# Substitutions in a nanobody against UPF0235 protein HRbin37_00470

The target is the bacterial UPF0235 protein HRbin37_00470.

Target sequence: MPDPAEYFITKVIVQPKSTRDEIAGYENETLRVRVTSPPQQGKANERLREVIAREFKIPKSQVKILKGEKTRIKKILIQGITEDLFKSYIAKIAK

Starting nanobody, numbered sequentially along the chain: QVKLQESGGGLVQPGGSLRLSCASSVPISDFLVMGWYRQAPGKQRELVAGIIENGETLYADSVKGRFTISRDDAKNTVFLQMNSLTTEDTAVYYCNARTWEGDRSYQYWGQGTQVTVSS

A model of the two together, with the target as the first chain:
Amino acid sequence: MPDPAEYFITKVIVQPKSTRDEIAGYENETLRVRVTSPPQQGKANERLREVIAREFKIPKSQVKILKGEKTRIKKILIQGITEDLFKSYIAKIAK
Amino acid sequence: QVKLQESGGGLVQPGGSLRLSCASSVPISDFLVMGWYRQAPGKQRELVAGIIENGETLYADSVKGRFTISRDDAKNTVFLQMNSLTTEDTAVYYCNARTWEGDRSYQYWGQGTQVTVSS
């Protein structure tokens, strides 16, 4: 049933000033991401894109912030993955 | 009701150009992403181009450098300028828009416009 779209959109909650950069979980249709950078929106946004890109093995340019640039709750677009691939990665990380 | 209406398709010779338009019944600033997909006979629908509210774009590799997506918020319209067309670009082109309402994402599709590249 998945659309053959070449990108995935999800909600993200960013936790700045964490001890490590990581995807911390996925629940209630929301990706939780910890970043080590300060809470200033520009720095946290760039680190968020880096963490997502690293974890999904895609270029940072393929991670775009659609809404919430100045808030901790954001909507992002991830180009180059499908919803099924995203959920597969999340299931592995949650273990 | 969100309605998307494509126009600008037609018959064109190889090397030619066409400009597709997609008019929206609601402000296009309401959408997270708008874009174009295409489907050739016997193939799956594939992404061609997308544009987000801040103007950032994404393109399929097969069309980079030849196609340009743009938006005009005042006209509630998204455009696809298609240059250097080849027979491989023959397809039905569909306008697509995505929203997020509450905890759900939604897609809206136009009816499609035929593009035929032939001598």
């Amino acid at each position: 049933m998945p659309d053959p779209a070449e990108y995935f959109i999800t909600k993200v909650i960013v936790q700045p000033k964490s001890t490590r950069d990581e995807i911390a979980g996925y629940e209630n249709e929301t990706l939780r991401v910890r970043v080590t950078s300060p809470p200033q929106q520009g720095k946290a946004n760039e680190r968020l894109r880096e963490v997502i890109a690293r974890e999904f093995k895609i270029p940072k340019s393929q991670v775009k912030i659609l809404k919430g640039e100045k808030t901790r709750i954001k909507k992002i677009l991830i180009q180059g993955i499908t919803e099924d691939l995203f959920k597969s990665y999340i299931a592995k990380i949650a273990k | 009701q969100v309605k998307l209406q494509e126009s600008g398709g037609g018959l064109v010779q190889p090397g030619g150009s066409l400009r597709l338009s997609c008019a929206s019944s609601v402000p296009i600033s309401d959408f997270l992403v708008m874009g174009w997909y295409r489907q050739a006979p016997g193939k799956q629908r594939e992404l061609v181009a997308g544009i987000i509210e801040n103007g950032e774009t994404l393109y399929a590799d097969s069309v980079k450098g030849r196609f340009t997506i743009s938006r005009d918020d005042a006209k509630n319209t998204v455009f696809l300028q298609m240059n250097s067309l080849t027979t491989e670009d023959t397809a039905v082109y569909y306008c697509n828009a995505r929203t997020w309402e509450g905890d759900r994402s939604y897609q809206y599709w136009g009816q499609g416009t035929q593009v035929t590249v032939s001598s």

All structures and binding outcomes described here are computed rather than measured.

## Variant 1: L58A+R98P

L58A in CDR2 with R98P in CDR3 is strongly disfavored by the calculation. In the starting nanobody, Leu58 rests against target Tyr7 and Gln79, while Arg98 hydrogen-bonds to target Tyr7 and lies against it and Ile9. The variant cannot be placed reliably, but alanine and proline probably lack the reach to replace these contacts. The starting design remains the current lead.

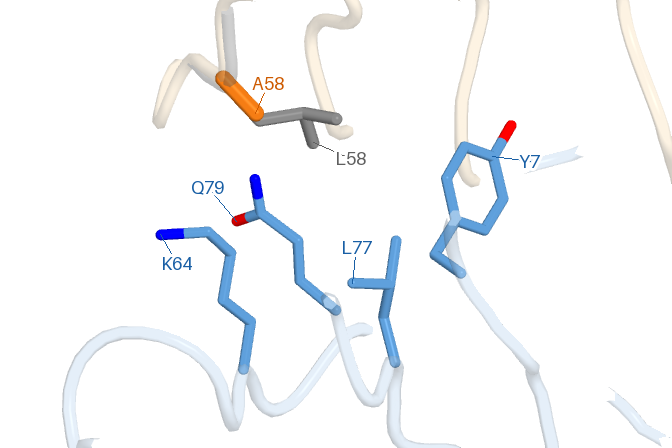
L58A laid onto the earlier pose near target Tyr7, Leu77 and Gln79, with the old side chain gray, the new one orange and target residues blue. Throughout, dashed lines are the polar contacts of just the one model drawn; the discussion ignores those that don't recur across predictions.

## Variant 2: E53I+E56D+S105Q

The calculation favors E53I and E56D in CDR2 with S105Q in CDR3, making this the current lead. Binder Ser105 has no stable contact, whereas the longer glutamine reaches target Ile9 and hydrogen-bonds to its backbone. Binder Asp56 keeps the salt bridge to target Lys64 and also nestles against it.

These gains may outweigh two losses: binder Ile53 gives up the salt bridge to target Lys67, and binder Val33 leaves target Leu66.

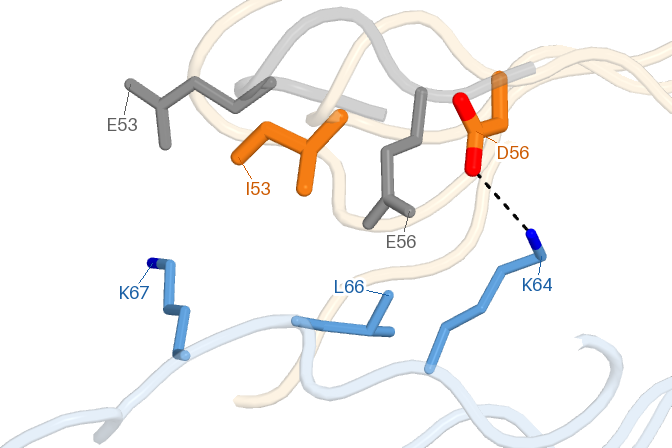
E56D and E53I with target Lys64, Leu66 and Lys67.

## Variant 3: L32Y+N96H+G102K

With L32Y in CDR1 and N96H+G102K in CDR3, the nanobody is less likely to bind, by the model. Binder Tyr32 retains leucine's contacts with target Leu66 and Lys67 and adds a hydrogen bond to Lys75. Binder position 96 still only grazes target Tyr7, and position 102 loses its faint contact with target Lys11. Binder Arg98 also loses its hydrogen bond to target Tyr7, which may offset the new one.

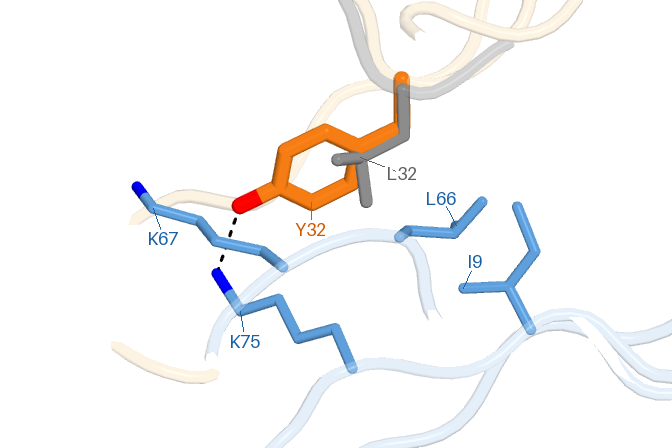
L32Y with target Ile9, Leu66, Lys67 and Lys75.

## Variant 4: I52T+R98K

I52T in CDR2 plus R98K is favored by the calculation, and both are carried forward. Binder Ile52 lies against target Lys64 and Leu77, while the smaller threonine meets Leu66 instead. Nearby, binder Asn54 gains hydrogen bonds to the backbone of target Ile65 and Leu66, perhaps because the loop has more room to settle.

Binder Lys98 preserves arginine's contacts. The gain comes despite binder Asp56 losing its salt bridge and Gln105 no longer resting on target Ile9.

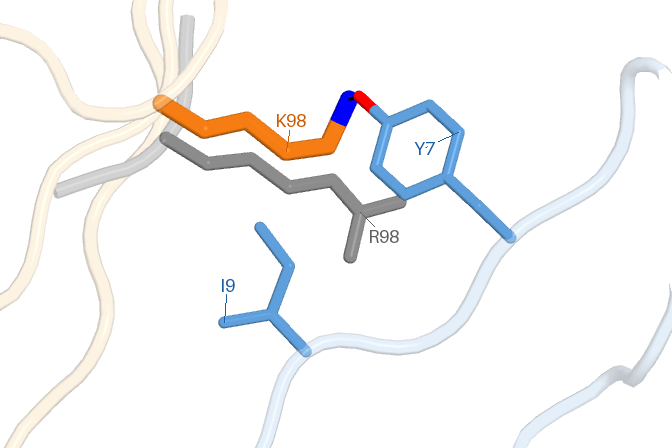
R98K with target Tyr7 and Ile9.

## Variant 5: L32V+D56P+L58M

The model rates L32V+D56P+L58M much less likely to bind than the current lead. Binder Val32 still meets target Leu66 and Lys67, Pro56 stays against target Lys64, and Met58 adds target Gln79 to Tyr7 and Leu77. These local contacts do not explain the drop. Proline may strain CDR2, and binder Gln105 loses its hydrogen bond to the target backbone.

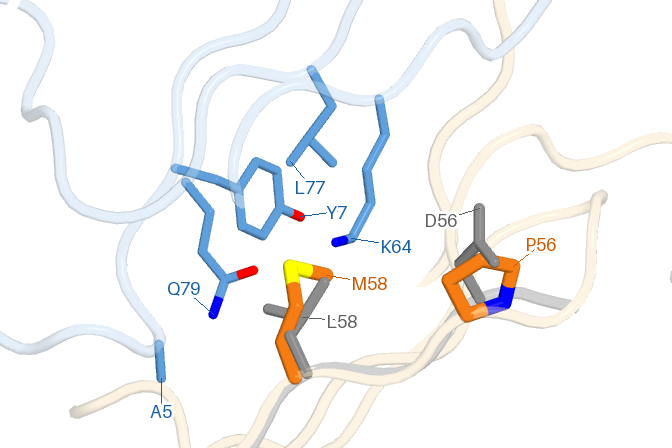
L58M and D56P with target Tyr7, Lys64, Leu77 and Gln79.

## Variant 6: L32Y+Y59D

Pairing L32Y with Y59D in CDR2 is disfavored by the calculation. Binder Tyr32 again adds a hydrogen bond to target Lys75, and either residue at binder position 59 only brushes target Ala5. Binder Trp100 loses contact with target Lys11. Both Tyr32 variants thus gain a bond while losing a CDR3 contact, though neither isolates the tyrosine's effect.

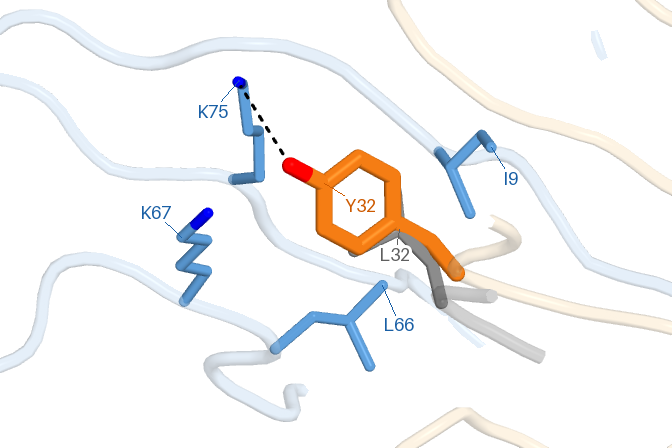
L32Y beside target Leu66, Lys67 and Lys75.

## Variant 7: L32G+L58Y

The calculation strongly disfavors L32G+L58Y. In the current lead, Leu32 covers target Leu66 and Lys67, and Leu58 covers target Tyr7 and Leu77. No dependable pose emerges for the variant. Glycine removes a hydrophobic side chain and tyrosine demands extra room, so either could be responsible.

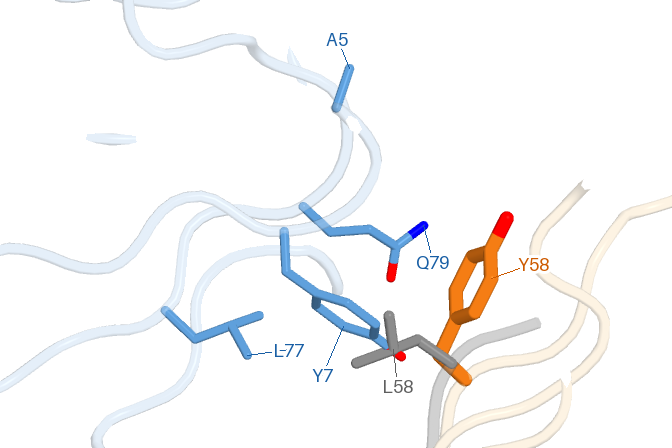
L58Y with target Ala5, Tyr7, Leu77 and Gln79.

## Variant 8: F31I+W100Y

F31I in CDR1 with W100Y in CDR3 is more likely to bind, by the model, and becomes the current lead. Binder Trp100 spreads across target Ile9, Thr10, Lys11, Glu29 and Lys75. Tyrosine gives up Ile9 and Glu29 but hydrogen-bonds to the Lys11 backbone, suggesting that a well-placed polar group can be worth more than a larger ring. Binder position 31 has no lasting contact before or after, although an indirect effect is possible.

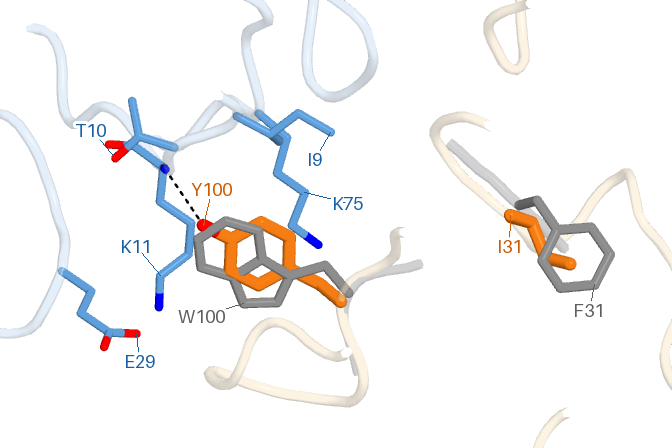
W100Y and F31I with target Ile9, Thr10, Lys11, Glu29 and Lys75.

## Variant 9: T52V+Y100Q

By the model, T52V+Y100Q makes binding far less likely. Binder Gln100 hydrogen-bonds to target Lys75 but loses the ring's broad contact and the bond to the Lys11 backbone. Binder Val52 meets target Leu66 as threonine does, yet neighboring Asn54 loses its bond to that residue's backbone. Binder Val33 and Lys98 also leave target Ile9, and a restored salt bridge from binder Asp56 apparently cannot compensate.

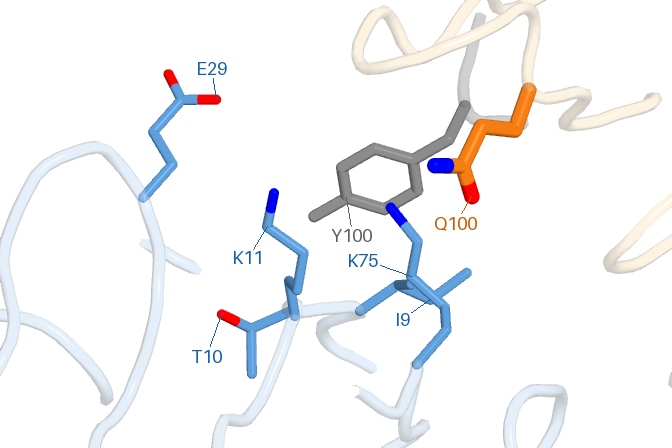
Y100Q with target Thr10, Lys11 and Lys75.

## Variant 10: N96Y+Y100M

The CDR3 pair N96Y+Y100M is heavily disfavored by the calculation. Despite its size, binder Tyr96 only skims target Tyr7, as asparagine does. Binder Met100 lies along target Ile9, Thr10 and Lys75 but loses Lys11 and its backbone hydrogen bond. Hydrophobic contact alone may be a poor substitute for tyrosine here.

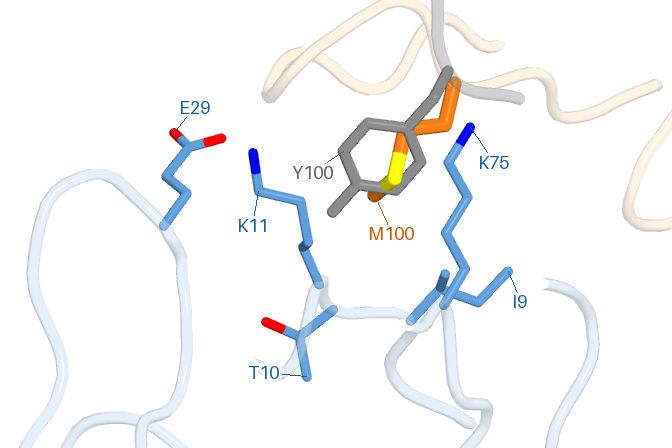
Y100M with target Ile9, Thr10, Lys11 and Lys75.

## Variant 11: K98H+T99G

The CDR3 pair K98H+T99G is favored by the calculation and joins the current lead. Binder Lys98 by now touches target Tyr7 and Ile9 without a hydrogen bond; histidine keeps both contacts and restores the bond to Tyr7.

Binder Gly99 lightly brushes target Ile9, where threonine has no stable contact. Binder Tyr100 and Gln105 close onto that same isoleucine as binder Val33 leaves it. Glycine's flexibility may help the loop fit, but the two substitutions cannot be credited separately.

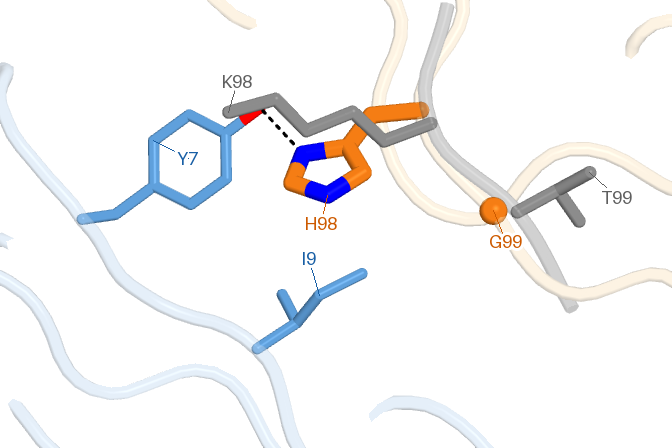
K98H and T99G with target Tyr7 and Ile9.

## Variant 12: L32E+Y100L+D103E

L32E+Y100L+D103E is much less likely to bind, by the model. Binder Glu32 forms a salt bridge to target Lys75 but leaves Lys67. In CDR3, Leu100 loses tyrosine's hold on target Lys11, and Glu103 trades aspartate's salt bridge with that lysine for contact with target Asn28. Binder Gly102 gains a backbone hydrogen bond to target Lys11, apparently too little to replace them. Keeping a charge does not guarantee keeping its partner.

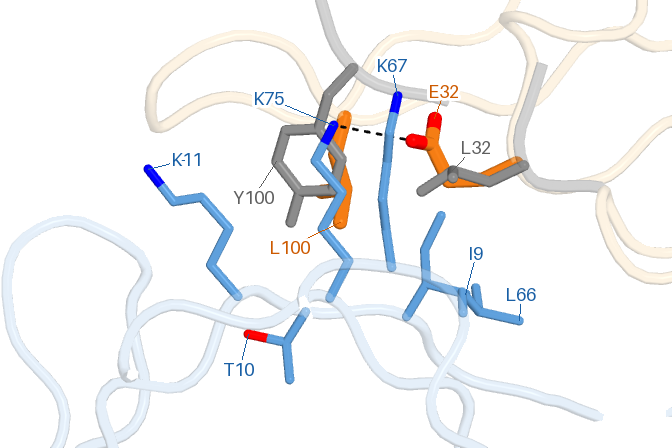
Y100L and L32E with target Ile9, Lys11, Leu66, Lys67 and Lys75.

## Variant 13: N54D+Y100H

The calculation strongly disfavors N54D in CDR2 with Y100H. Unlike the Asn54 amide, the binder's new aspartate side chain cannot donate hydrogen bonds. The bonds to the backbone of target Ile65 and Leu66 disappear, and the negative charge sits near target Glu69, where repulsion is likely. Binder His100 hydrogen-bonds to target Lys75 but loses Ile9 and Lys11.

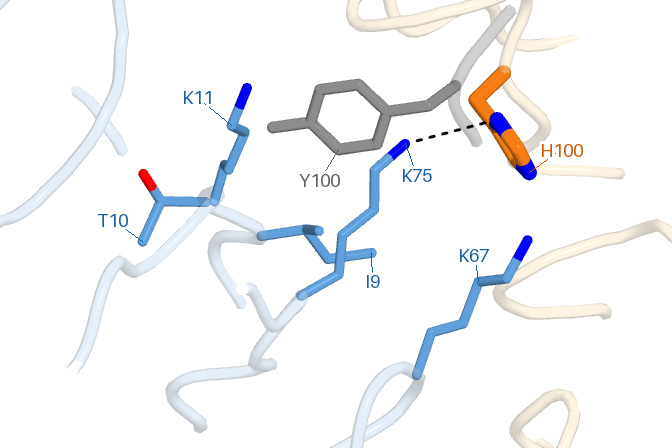
Y100H with target Ile9, Lys11 and Lys75.

## Variant 14: V33G+Q105I

Combining V33G in CDR1 with Q105I leaves the nanobody far less likely to bind, by the model. Binder Val33 rests on target Tyr7, which glycine scarcely reaches. Binder Ile105 meets target Thr10 and Lys11, but its nonpolar side chain cannot reproduce glutamine's bond to the Ile9 backbone. Binder Leu32 and Ile53 also leave target Leu66, suggesting a disturbance across the interface.

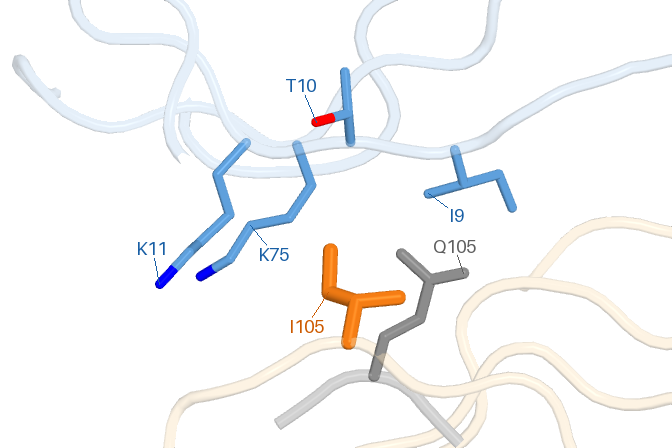
Q105I with target Ile9, Thr10 and Lys11.

## Variant 15: T52I+L58Y

T52I+L58Y is disfavored by the calculation. Binder Ile52 adds target Lys64 and Leu77 to its Leu66 contact, while binder Tyr58 keeps target Tyr7 and exchanges Gln79 for Ala5. New polar contacts appear elsewhere, but framework Leu47 leaves target Tyr7 and binder Asn54 loses its bonds to the target backbone. This mirrors variant 4, supporting the idea that isoleucine at binder position 52 keeps Asn54 from the strand.

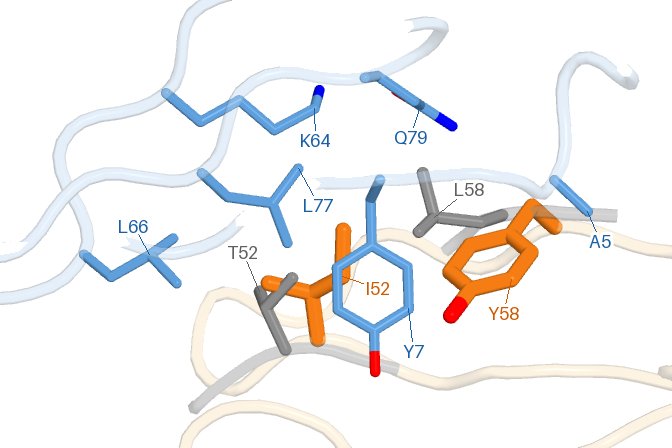
L58Y and T52I with target Ala5, Tyr7, Lys64, Leu66 and Leu77.

## Variant 16: D56V+Y100V

The model finds D56V+Y100V much less likely to bind. Binder Val56 stays against target Lys64, though without aspartate's complementary charge. Binder Val100 touches only target Lys75 and is probably too short to span Ile9 and Lys11 as tyrosine does. Binder Asn54 also loses its bond to target Ile65.

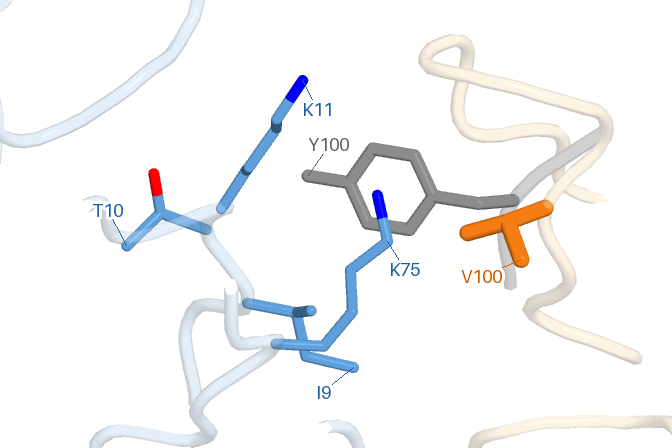
Y100V with target Ile9, Thr10, Lys11 and Lys75.

## Variant 17: T52Y+N54L

T52Y+N54L, both in CDR2, is sharply disfavored by the calculation. In the current lead, Thr52 sits against target Leu66, and Asn54 bonds to the backbone of target Ile65 and Leu66. The variant's pose is too uncertain to interpret, but tyrosine may crowd the strand, and leucine has no amide to bond with it.

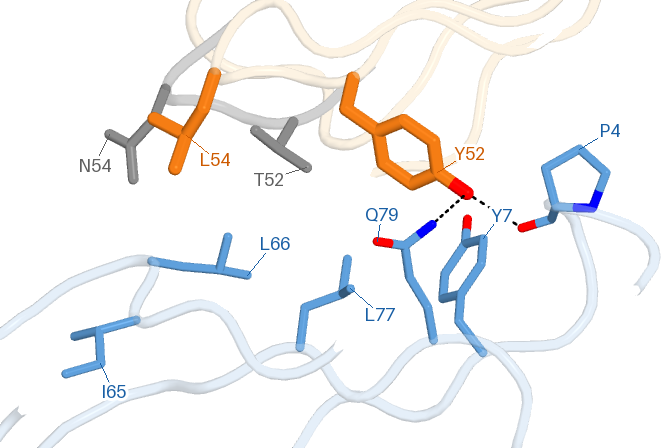
N54L and T52Y with target Tyr7, Ile65, Leu66 and Leu77.

## Variant 18: H98G+Y100N

With H98G+Y100N, binding is less likely, by the model. Binder Gly98 only grazes target Tyr7, losing histidine's hydrogen bond and close fit. Binder Asn100 touches target Ile9 and bonds to Lys75 but releases Lys11.

The pose shifts: binder Leu47 and Leu58 leave target Tyr7, and binder Asp103 loses its salt bridge. New contacts, including a backbone bond from binder Thr57 to target Lys64, may explain why the penalty is smaller than for other variants replacing Tyr100.

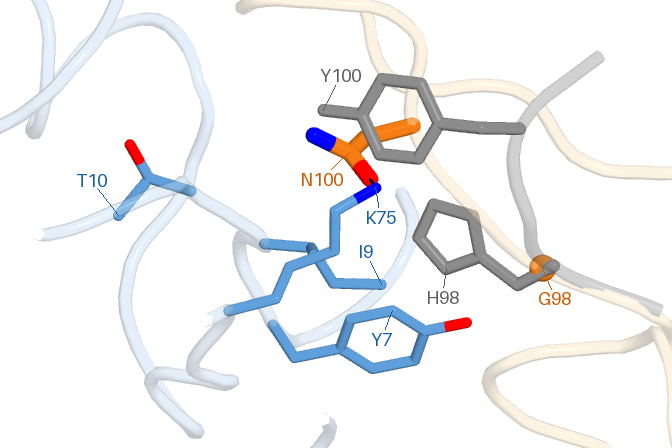
Y100N and H98G near target Tyr7, Ile9, Thr10 and Lys75, with the old binder laid onto the new pose.

## The final design

Variant 11 is the best overall, and the calculation strongly favors it over the start. It carries F31I+I52T+E53I+E56D+R98H+T99G+W100Y+S105Q.

Final sequence: QVKLQESGGGLVQPGGSLRLSCASSVPISDILVMGWYRQAPGKQRELVAGITINGDTLYADSVKGRFTISRDDAKNTVFLQMNSLTTEDTAVYYCNAHGYEGDRQYQYWGQGTQVTVSS

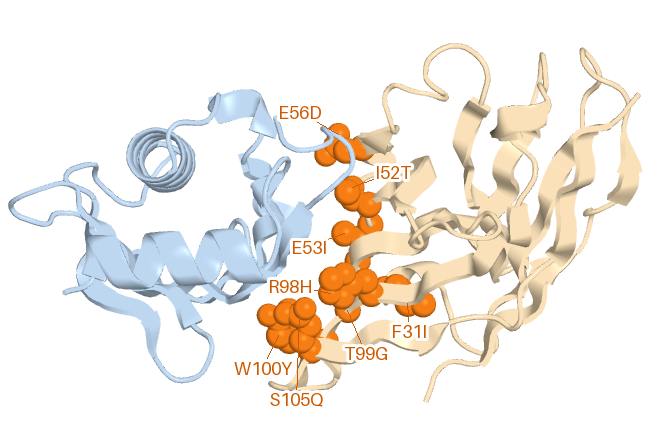
The whole final complex, with the target pale blue, the binder pale orange and side chains that differ from the start as orange spheres.

## What this target wants from a binder

The predictions favor covering target Tyr7, Ile9 and Leu66 while hydrogen-bonding to the backbone of their strands. Because every variant combines substitutions, preferences at single positions are inferences.

In CDR3, the model prefers Tyr100, which combines an aromatic surface with a bond to the target Lys11 backbone. Binder position 98 suits a side chain that can both lie against target Tyr7 and bond to it, as histidine does. Binder Gln105 offers an amide to the target Ile9 backbone, and the short, acidic Asp103 pairs with target Lys11.

In CDR2, the favored arrangement is a compact Thr52 near a neutral hydrogen-bond donor, Asn54, with Ile53 on target Leu66 and Asp56 beside target Lys64. The binder's aliphatic Leu32, Val33, Leu47 and Leu58 complete the hydrophobic cover.

The predictions argue against replacing binder Tyr100 with smaller residues, adding bulk at 52, placing an acidic or nonpolar residue at 54, or swapping contacting side chains for glycine, alanine or proline. They also discourage trading bonds to the target backbone for new contacts with its lysine side chains, an exchange that recurs among the disfavored variants.